Researcher: A nanobody at this site has to cover exposed hydrophobic side chains on helices while accommodating the charged and polar groups around them. The target is an integrase SAM-like N-terminal domain-containing protein from Acidobacteriota.

Target sequence: MPGQKLVEYLMPFLLHLAASGLTKKTIQKRVDNVWVLRAEIIRKFQETPRLRKKSVTEIINALLENDGPLLYHSDSEEQQRSFESTCRKLRRHLTDSSARPESTH

Starting nanobody: QVQLQESGGGLVQAGGSLRLSCTASGRDISLYVIGWFRQAPGKDREFVAAILWRSGFRDNAGSVKGRFTISRDNAKNTVYLQMNSLKPEDTAVYYCAALRIDPRRGRLYDLYWGQGTQVTVSS

Predicted structure:
């Protein structure tokens, strides 16, 4: 799955976050967590190329069922909890919306 | 450095239709996600729909699912919101918004807003 298609799928959520009325610092922290998630998805594709046969939606939903993947080894519980909170918000956004990828064959 | 101008608002009877336009000007408009938000009196601003300029990928809020459709016209640098089966609760000021973000660096760029256009649905 190319990184461009993954970005396209995440961008409406990023607009939603940016328009939320929260502080710029808080918005940036949540945006940073979205980019961490994107990096983890890309790494998973590099490790398991057969996943490229699955849709972006299937892969994102599977990862979000458990509040996102465990991050790299870290001593910071705060970072992991912040990341999981963002993953839950993304899952809720995707469940509440009618996102439609423009497919190319 | 993006400017947004909404148009197409007005008064319409319940059950009617209206099409809003958001014309964008500025550099590299293809790098943006453009969307619509609305704010009714006494309520918080609510996400309505968004479209990625380059790909046409779109997303609609569940509250308007099946009634509102977002689209774009690349030649006119314009995003449209087609609103069908309008209800009095759709009455609000509708705002166009545009966001550029660098996905490789995770940097949040400025969010740009239009001035808003009033939509009033009477029964």
């Amino acid at each position: 799955m190319p990184g461009q298609k993954l970005v396209e799928y995440l961008m409406p959520f990023l607009l939603h976050l940016a328009a939320s009325g929260l502080t710029k610092k808080t918005i940036q922290k949540r945006v940073d967590n979205v980019w961490v998630l994107r990096a983890e998805i890309i790494r998973k594709f590099q490790e398991t190329p057969r996943l490229r046969k699955k849709s972006v939606t299937e892969i994102i939903n599977a990862l979000l069922e458990n509040d996102g993947p465990l991050l790299y080894h870290s001593d910071s519980e705060e970072q992991q909890r912040s990341f999981e909170s963002t993953c839950r918000k993304l899952r809720r956004h995707l469940t509440d919306s009618s996102a439609r990828p423009e497919s190319t064959h | 450095q993006v400017q947004l101008q909404e148009s197409g608002g007005g008064l319409v009877q319940a059950g009617g239709s209206l099409r809003l336009s958001c014309t964008a000007s500025g550099r590299d408009i293809s790098l943006y996600v453009i969307g619509w938000f609305r704010q009714a009196p006494g309520k918080d601003r609510e996400f309505v729909a968004a479209i990625l300029w380059r790909s046409g990928f779109r997303d609609n809020a569940g509250s308007v699912k099946g009634r509102f459709t977002i689209s774009r016209d690349n030649a006119k640098n314009t995003v449209y919101l087609q609103m069908n089966s309008l209800k009095p609760e759709d009455t609000a000021v509708y705002y166009c918004a545009a966001l550029r973000i660098d996905p490789r660096r995770g940097r949040l760029y400025d969010l740009y807003w239009g001035q808003g256009t009033q939509v009033t649905v009477s029964s």

Numbering runs sequentially along each chain, without an antibody scheme. How does the binder sit?

Modeller: All structures and binding effects here are computed, not measured. The binder's CDR2 lies over target E8 to P12, its CDR3 reaches from L14 to W35, and its framework touches L15, A19 and the stretch around H93.

Researcher: Take G to A at position 56 with L to Y at position 108. Can this design out-bind the starting one?

Modeller: No, it is predicted to fall short, so the start remains the working design. G56 in CDR2 only grazes target E102, while L108 in CDR3 rests against target I27 and has a backbone hydrogen bond to Q28. The mutant has no reliable pose, so the contacts cannot say which mutation is responsible.

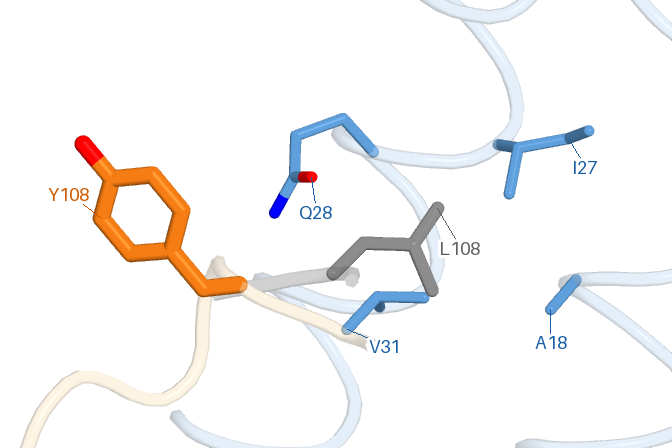
L to Y at position 108 near target I27, Q28 and V31, with the old side chain gray, the new one orange and target residues blue. Each close-up shows one of several predicted models, with close polar atoms joined by dashes; only those that persist from model to model count as bonds in the text.

Researcher: Is R to T at position 58, with L to F at position 111, deleterious to binding?

Modeller: No, the pair is predicted to be advantageous and becomes the working design. CDR2 position 58 loses its backbone hydrogen bond to target R100. In CDR3, L111 touches only target A18, whereas F111 covers L15, A18 and A19, and binder A50 now meets target P12. A broad ring plausibly suits the flat surface that alanines leave, though neither mutation is isolated.

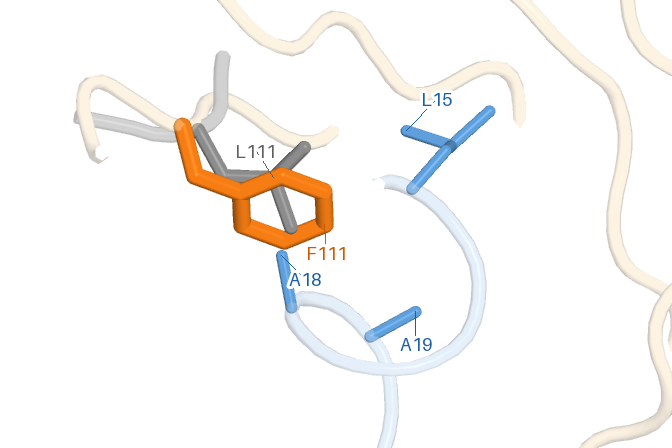
L to F at position 111 beside target L15, A18 and A19.

Researcher: Tighter or looser after A to D at position 97 and F to M at position 111?

Modeller: Looser, by prediction. Methionine leaves the L15, A18 and A19 patch for target K24 and I27. Position 97, at the base of CDR3, skims target L15 either way, but now puts a charge beside it. Either could be costly, despite new backbone bonds elsewhere in CDR3.

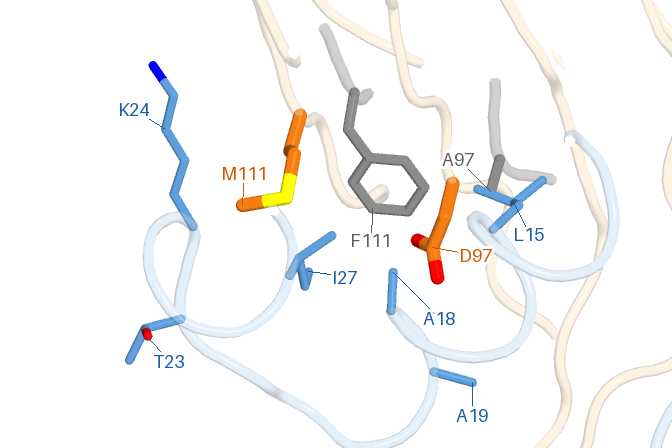
F to M at position 111 and A to D at position 97, with target L15, A18, A19, K24 and I27.

Researcher: Does T to V at position 58, with Y to A at position 109, weaken the interaction?

Modeller: No, the predicted interaction is essentially unaffected, and the pair is not kept. Unlike threonine, V58 touches target R100 and bonds to its backbone. In CDR3, alanine gives up the contacts of Y109 with target A18 and K24. The changes may cancel, or both may matter little.

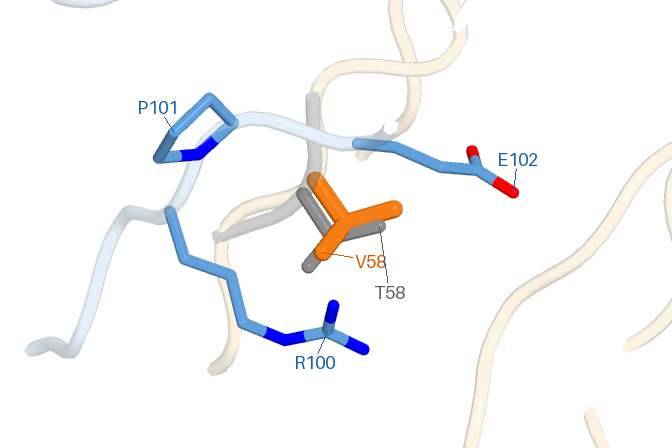
T to V at position 58 beside target R100, P101 and E102.

Researcher: Can L to F at position 108 out-bind the working design?

Modeller: No, it ties in the predictions, so leucine stays. L108 has no persistent contact in the current working design, while phenylalanine meets target K24 and I27 and forms a backbone bond to Q28. These added contacts bring no evident benefit.

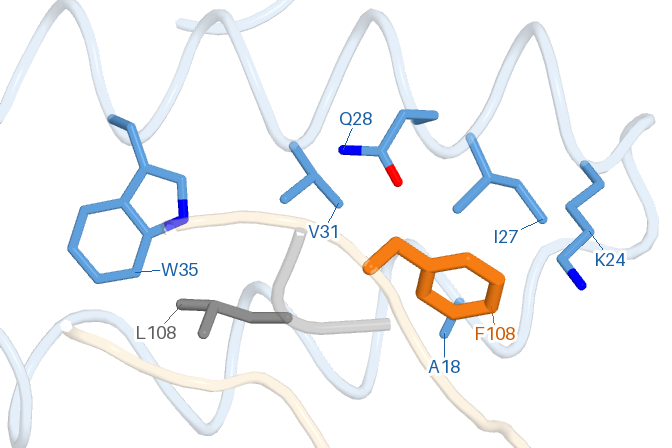
L to F at position 108 among target K24, I27, Q28 and V31.

Researcher: Is L to F at position 52, with S to G at position 55, deleterious?

Modeller: No, the computed effect is neutral, and neither is kept. In CDR2, F52 retains leucine's contacts with target E8 and M11 but loses P12, and glycine removes the hydrogen bond from S55 to target E8. The binder shifts, with its F47 moving from target H93 to P12 and its W53 reaching M11, which may compensate.

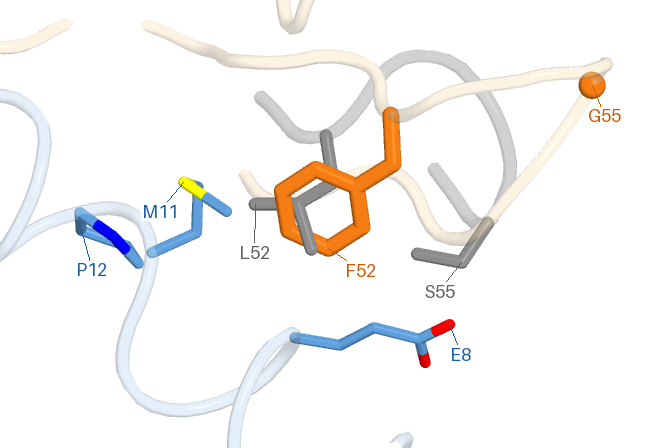
L to F at position 52 and S to G at position 55, with target E8, M11 and P12.

Researcher: Tighter or looser after R to H at position 107?

Modeller: Neither, really, in the model, so arginine stays. Both side chains only brush target Q28, which suggests that this CDR3 position contributes little directly.

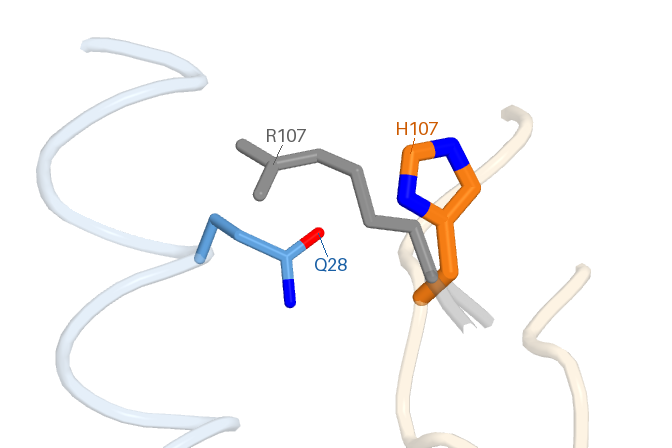
R to H at position 107 near target Q28.

Researcher: Does T to N at position 58, with L to T at position 99, weaken the interaction?

Modeller: Yes, the predicted interaction weakens greatly, and no dependable pose emerges. T58 has no lasting contact to lose, but L99 in CDR3 nestles against target L14, L15 and A18. A shorter, more polar threonine would cover that hydrophobic patch poorly, making it the likelier cause, though this is an inference.

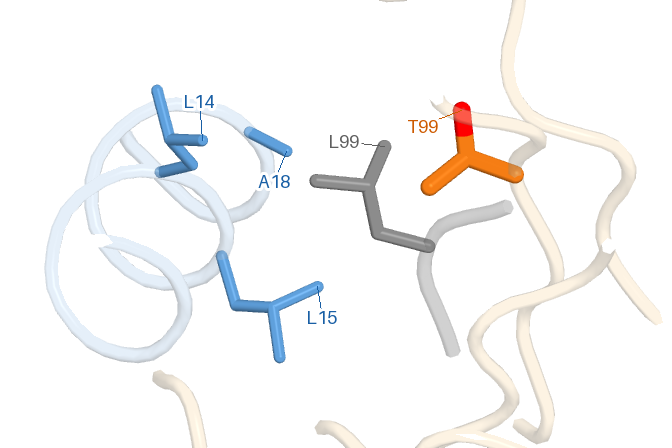
L to T at position 99 by target L14, L15 and A18.

Researcher: Can L to Q at position 99, with Y to R at position 109, out-bind the working design?

Modeller: No, it is predicted to fall far short, again without a trustworthy pose. Glutamine brings a polar amide to the hydrophobic patch under binder L99, and arginine replaces a ring lying against target A18 and K24. This pair alone cannot separate the effects.

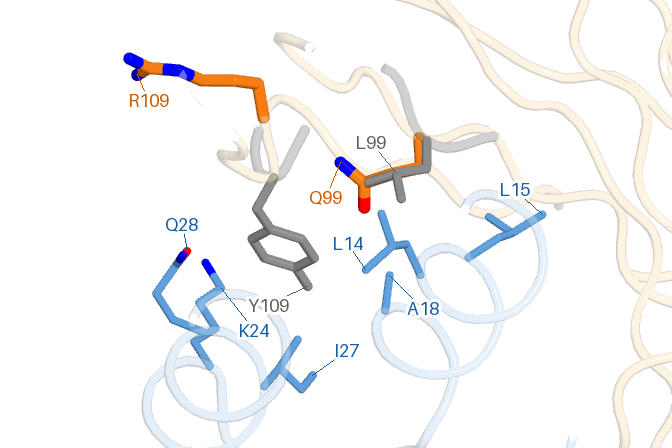
L to Q at position 99 and Y to R at position 109, with target L14, L15, A18 and K24.

Researcher: Is Y to R at position 109 deleterious on its own?

Modeller: No, it is predicted to be advantageous, and it joins the working design. That points to Q99 as the problem in the previous pair. R109 drops tyrosine's contacts and makes no stable ones, but binder P103 gains a backbone bond to target W35, and binder L108 reaches target K24. The benefit may be indirect, through how CDR3 settles.

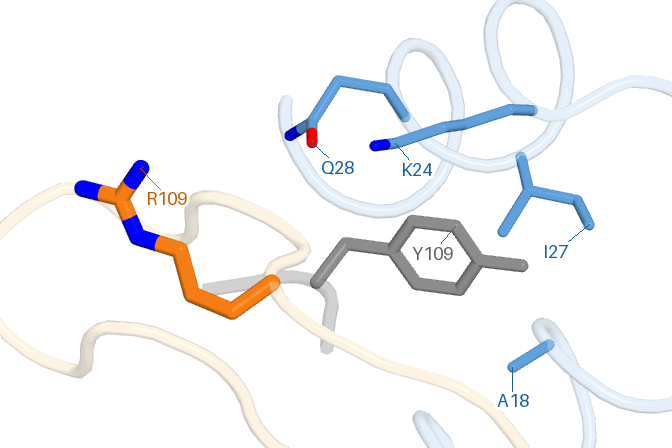
Y to R at position 109 near target A18, K24, I27 and Q28.

Researcher: Tighter or looser after R to L at position 109?

Modeller: Neither, by prediction, so R109 stays. Leucine also makes no sustained contact. Binder F47 gains target H16, while binder L108 loses I27 and Q28. Arginine's charge therefore seems unnecessary. Removing tyrosine may be what helps, although the earlier alanine design, with its second mutation, only ties.

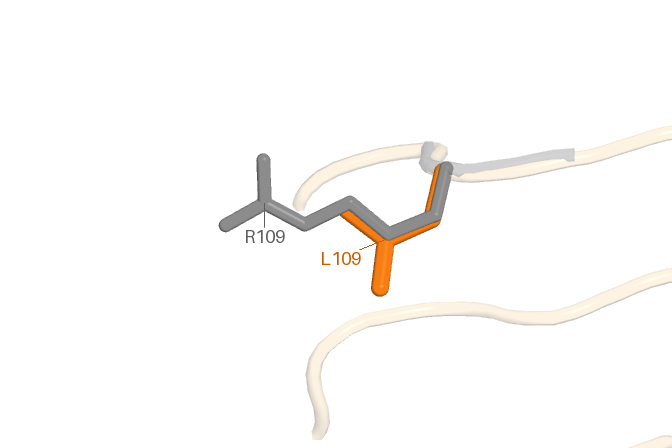
R to L at position 109, with no target residue close enough to draw.

Researcher: Does L to D at position 31, with L to V at position 52, weaken the interaction?

Modeller: No, the predicted interaction tightens, and both enter the working design. In CDR1, D31 grazes target M11, where leucine has no regular contact. V52 keeps target M11 and P12 but lets go of E8. Binder F47 gains target H16 and binder N60 gains a backbone bond to S97, while binder R107 loses Q28. The smaller valine may let the framework settle, or aspartate may suit an exposed position better.

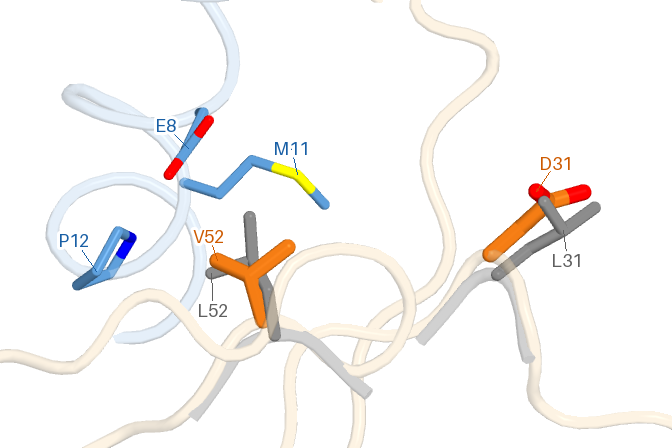
L to V at position 52 and L to D at position 31, with target E8, M11 and P12.

Researcher: Can P to Q at position 103, with F to P at position 111, out-bind the working design?

Modeller: No, it falls far short in the predictions. Q103 trades proline's backbone bond to target W35 for hydrogen bonds to Q4 and R38 and contact with V7. P111 keeps target L15 and A18 but loses A19, and binder L108 loses K24. Removing one proline and adding another may reshape CDR3 in a way that new hydrogen bonds cannot offset.

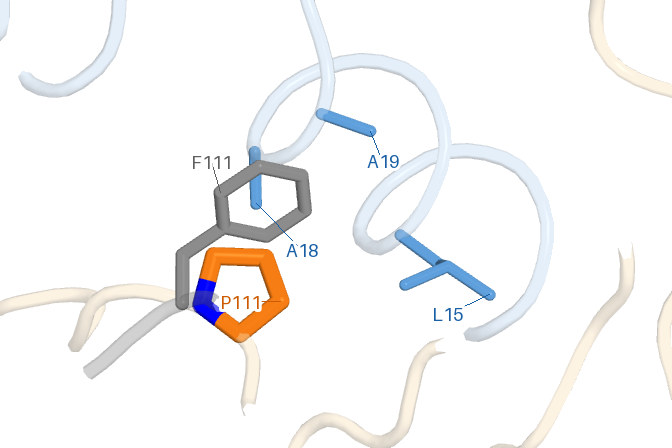
F to P at position 111 beside target L15, A18 and A19.

Researcher: Is F to E at position 57, with F to L at position 111, deleterious?

Modeller: Yes, it is predicted to be deleterious. F57 in CDR2 lies against target Y9 and P12, whereas glutamate merely skirts Y9 and the like-charged E8. L111 again reaches only target A18. Both mutations give up aromatic coverage of the helix, and either could explain the loss.

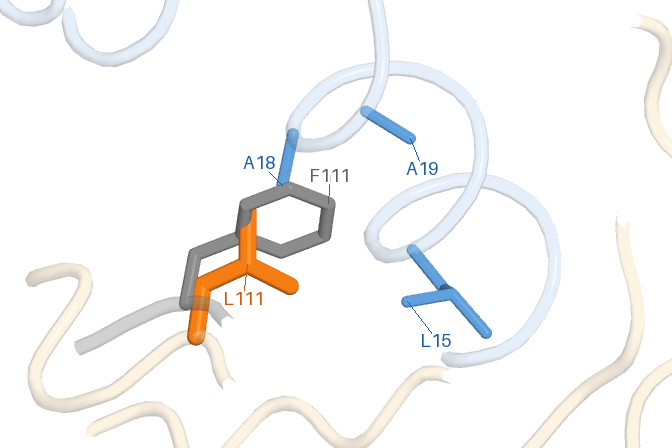
F to L at position 111 beside target L15, A18 and A19.

Researcher: Tighter or looser after G to N at position 106 and L to Q at position 108?

Modeller: Much looser, by prediction, with no credible pose. In the working design, G106 and L108 both make backbone bonds to target Q28, and L108 now fits among K24, I27, Q28 and V31. Glutamine is probably too polar for that surface, and asparagine may restrict a turn that glycine permits.

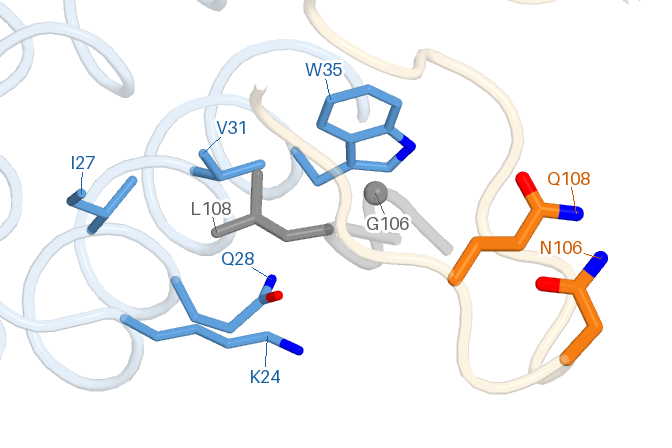
L to Q at position 108 and G to N at position 106, laid onto the earlier design's pose, with target K24, I27, Q28 and V31.

Researcher: Does G to M at position 35, with R to F at position 105, weaken the interaction?

Modeller: Yes, it is expected to weaken it greatly, and the pose becomes uncertain. Binder G35 in CDR1 lightly touches target L15, as R105 in CDR3 does target W35. Such faint contacts do not explain the loss, though methionine may need room that is not there.

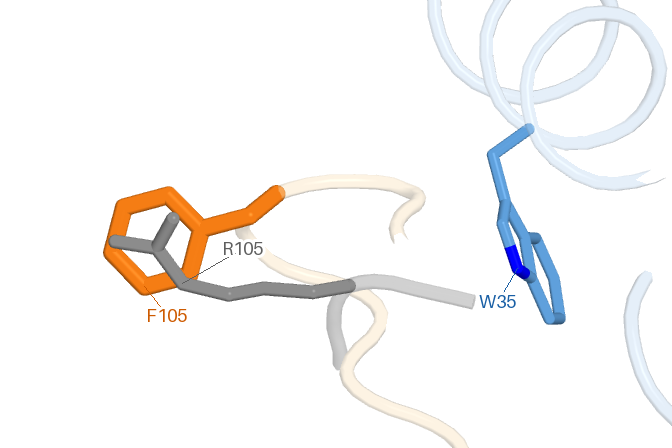
R to F at position 105 near target W35.

Researcher: Can Y to W at position 32, with A to G at position 97, out-bind the working design?

Modeller: No, the prediction has it falling short. In CDR1, tryptophan loses tyrosine's faint contact with target M11. G97 skims target L15 just as alanine does, and binder L108 loses target V31. Glycine might loosen the base of CDR3, but the contacts offer little explanation.

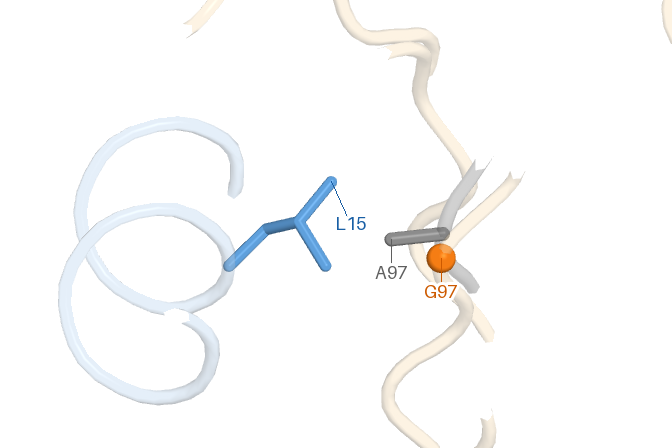
A to G at position 97 near target L15.

Researcher: Is S to T at position 55, with G to K at position 106, deleterious?

Modeller: Yes, the computed effect is deleterious. T55 makes fuller contact with target E8 than serine does. K106 leans against target W35 but loses glycine's backbone bond to Q28, and the backbone bonds from binder P103 and N60 go too. This fits a loop that prefers glycine, although position 106 is never changed alone.

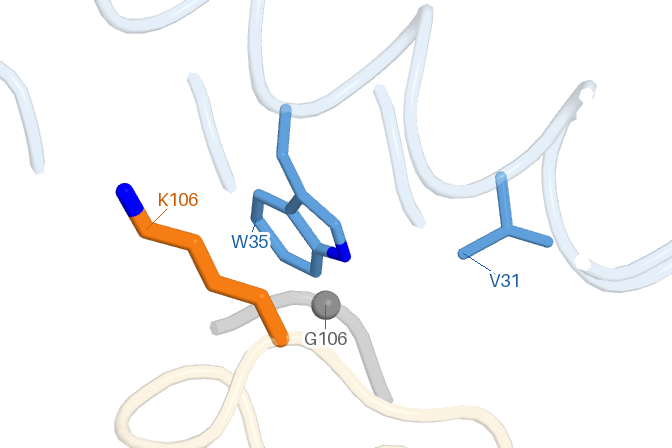
G to K at position 106 near target V31 and W35.

Researcher: Which design is best overall?

Modeller: The working design, which carries D31, V52, T58, R109 and F111. It has a confidently modelled interface and is predicted to bind far better than the start.

Final sequence: QVQLQESGGGLVQAGGSLRLSCTASGRDISDYVIGWFRQAPGKDREFVAAIVWRSGFTDNAGSVKGRFTISRDNAKNTVYLQMNSLKPEDTAVYYCAALRIDPRRGRLRDFYWGQGTQVTVSS

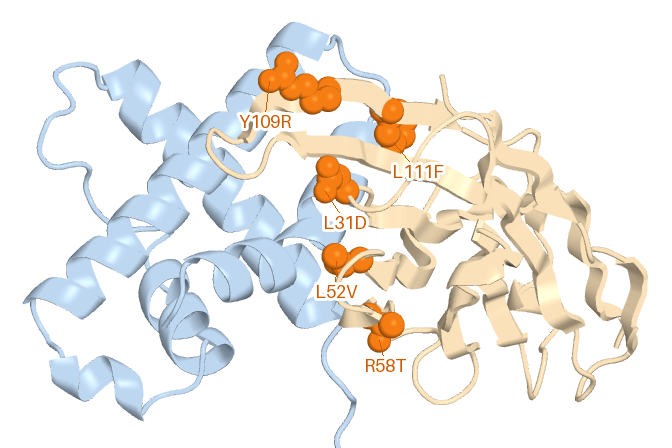
The whole final complex, with the target pale blue, the binder pale orange and side chains that differ from the start as orange spheres.

Researcher: What does this target want from a binder?

Modeller: The predictions favor hydrophobic coverage of the helix from target M11 to A19. That means leucine at binder position 99 against L14, L15 and A18, and phenylalanine at 111 across L15, A18 and A19. Binder V33, F37, V52, F57 and W113 extend that cover, while D59 supplies hydrogen bonds to target H93 and S97.

Around target K24 to W35, they favor a nonpolar side chain at binder position 108, with P103 and G106 keeping their backbone bonds. Position 109 does better with arginine than tyrosine, and leucine serves about as well.

They argue against polar residues at binder positions 99 and 108, an acid at 57, losing the aromatic ring at 111, and replacing A97 or G106. Those warnings rest on paired mutations, with position 99 the best supported. Extra contacts alone do not ensure tighter predicted binding.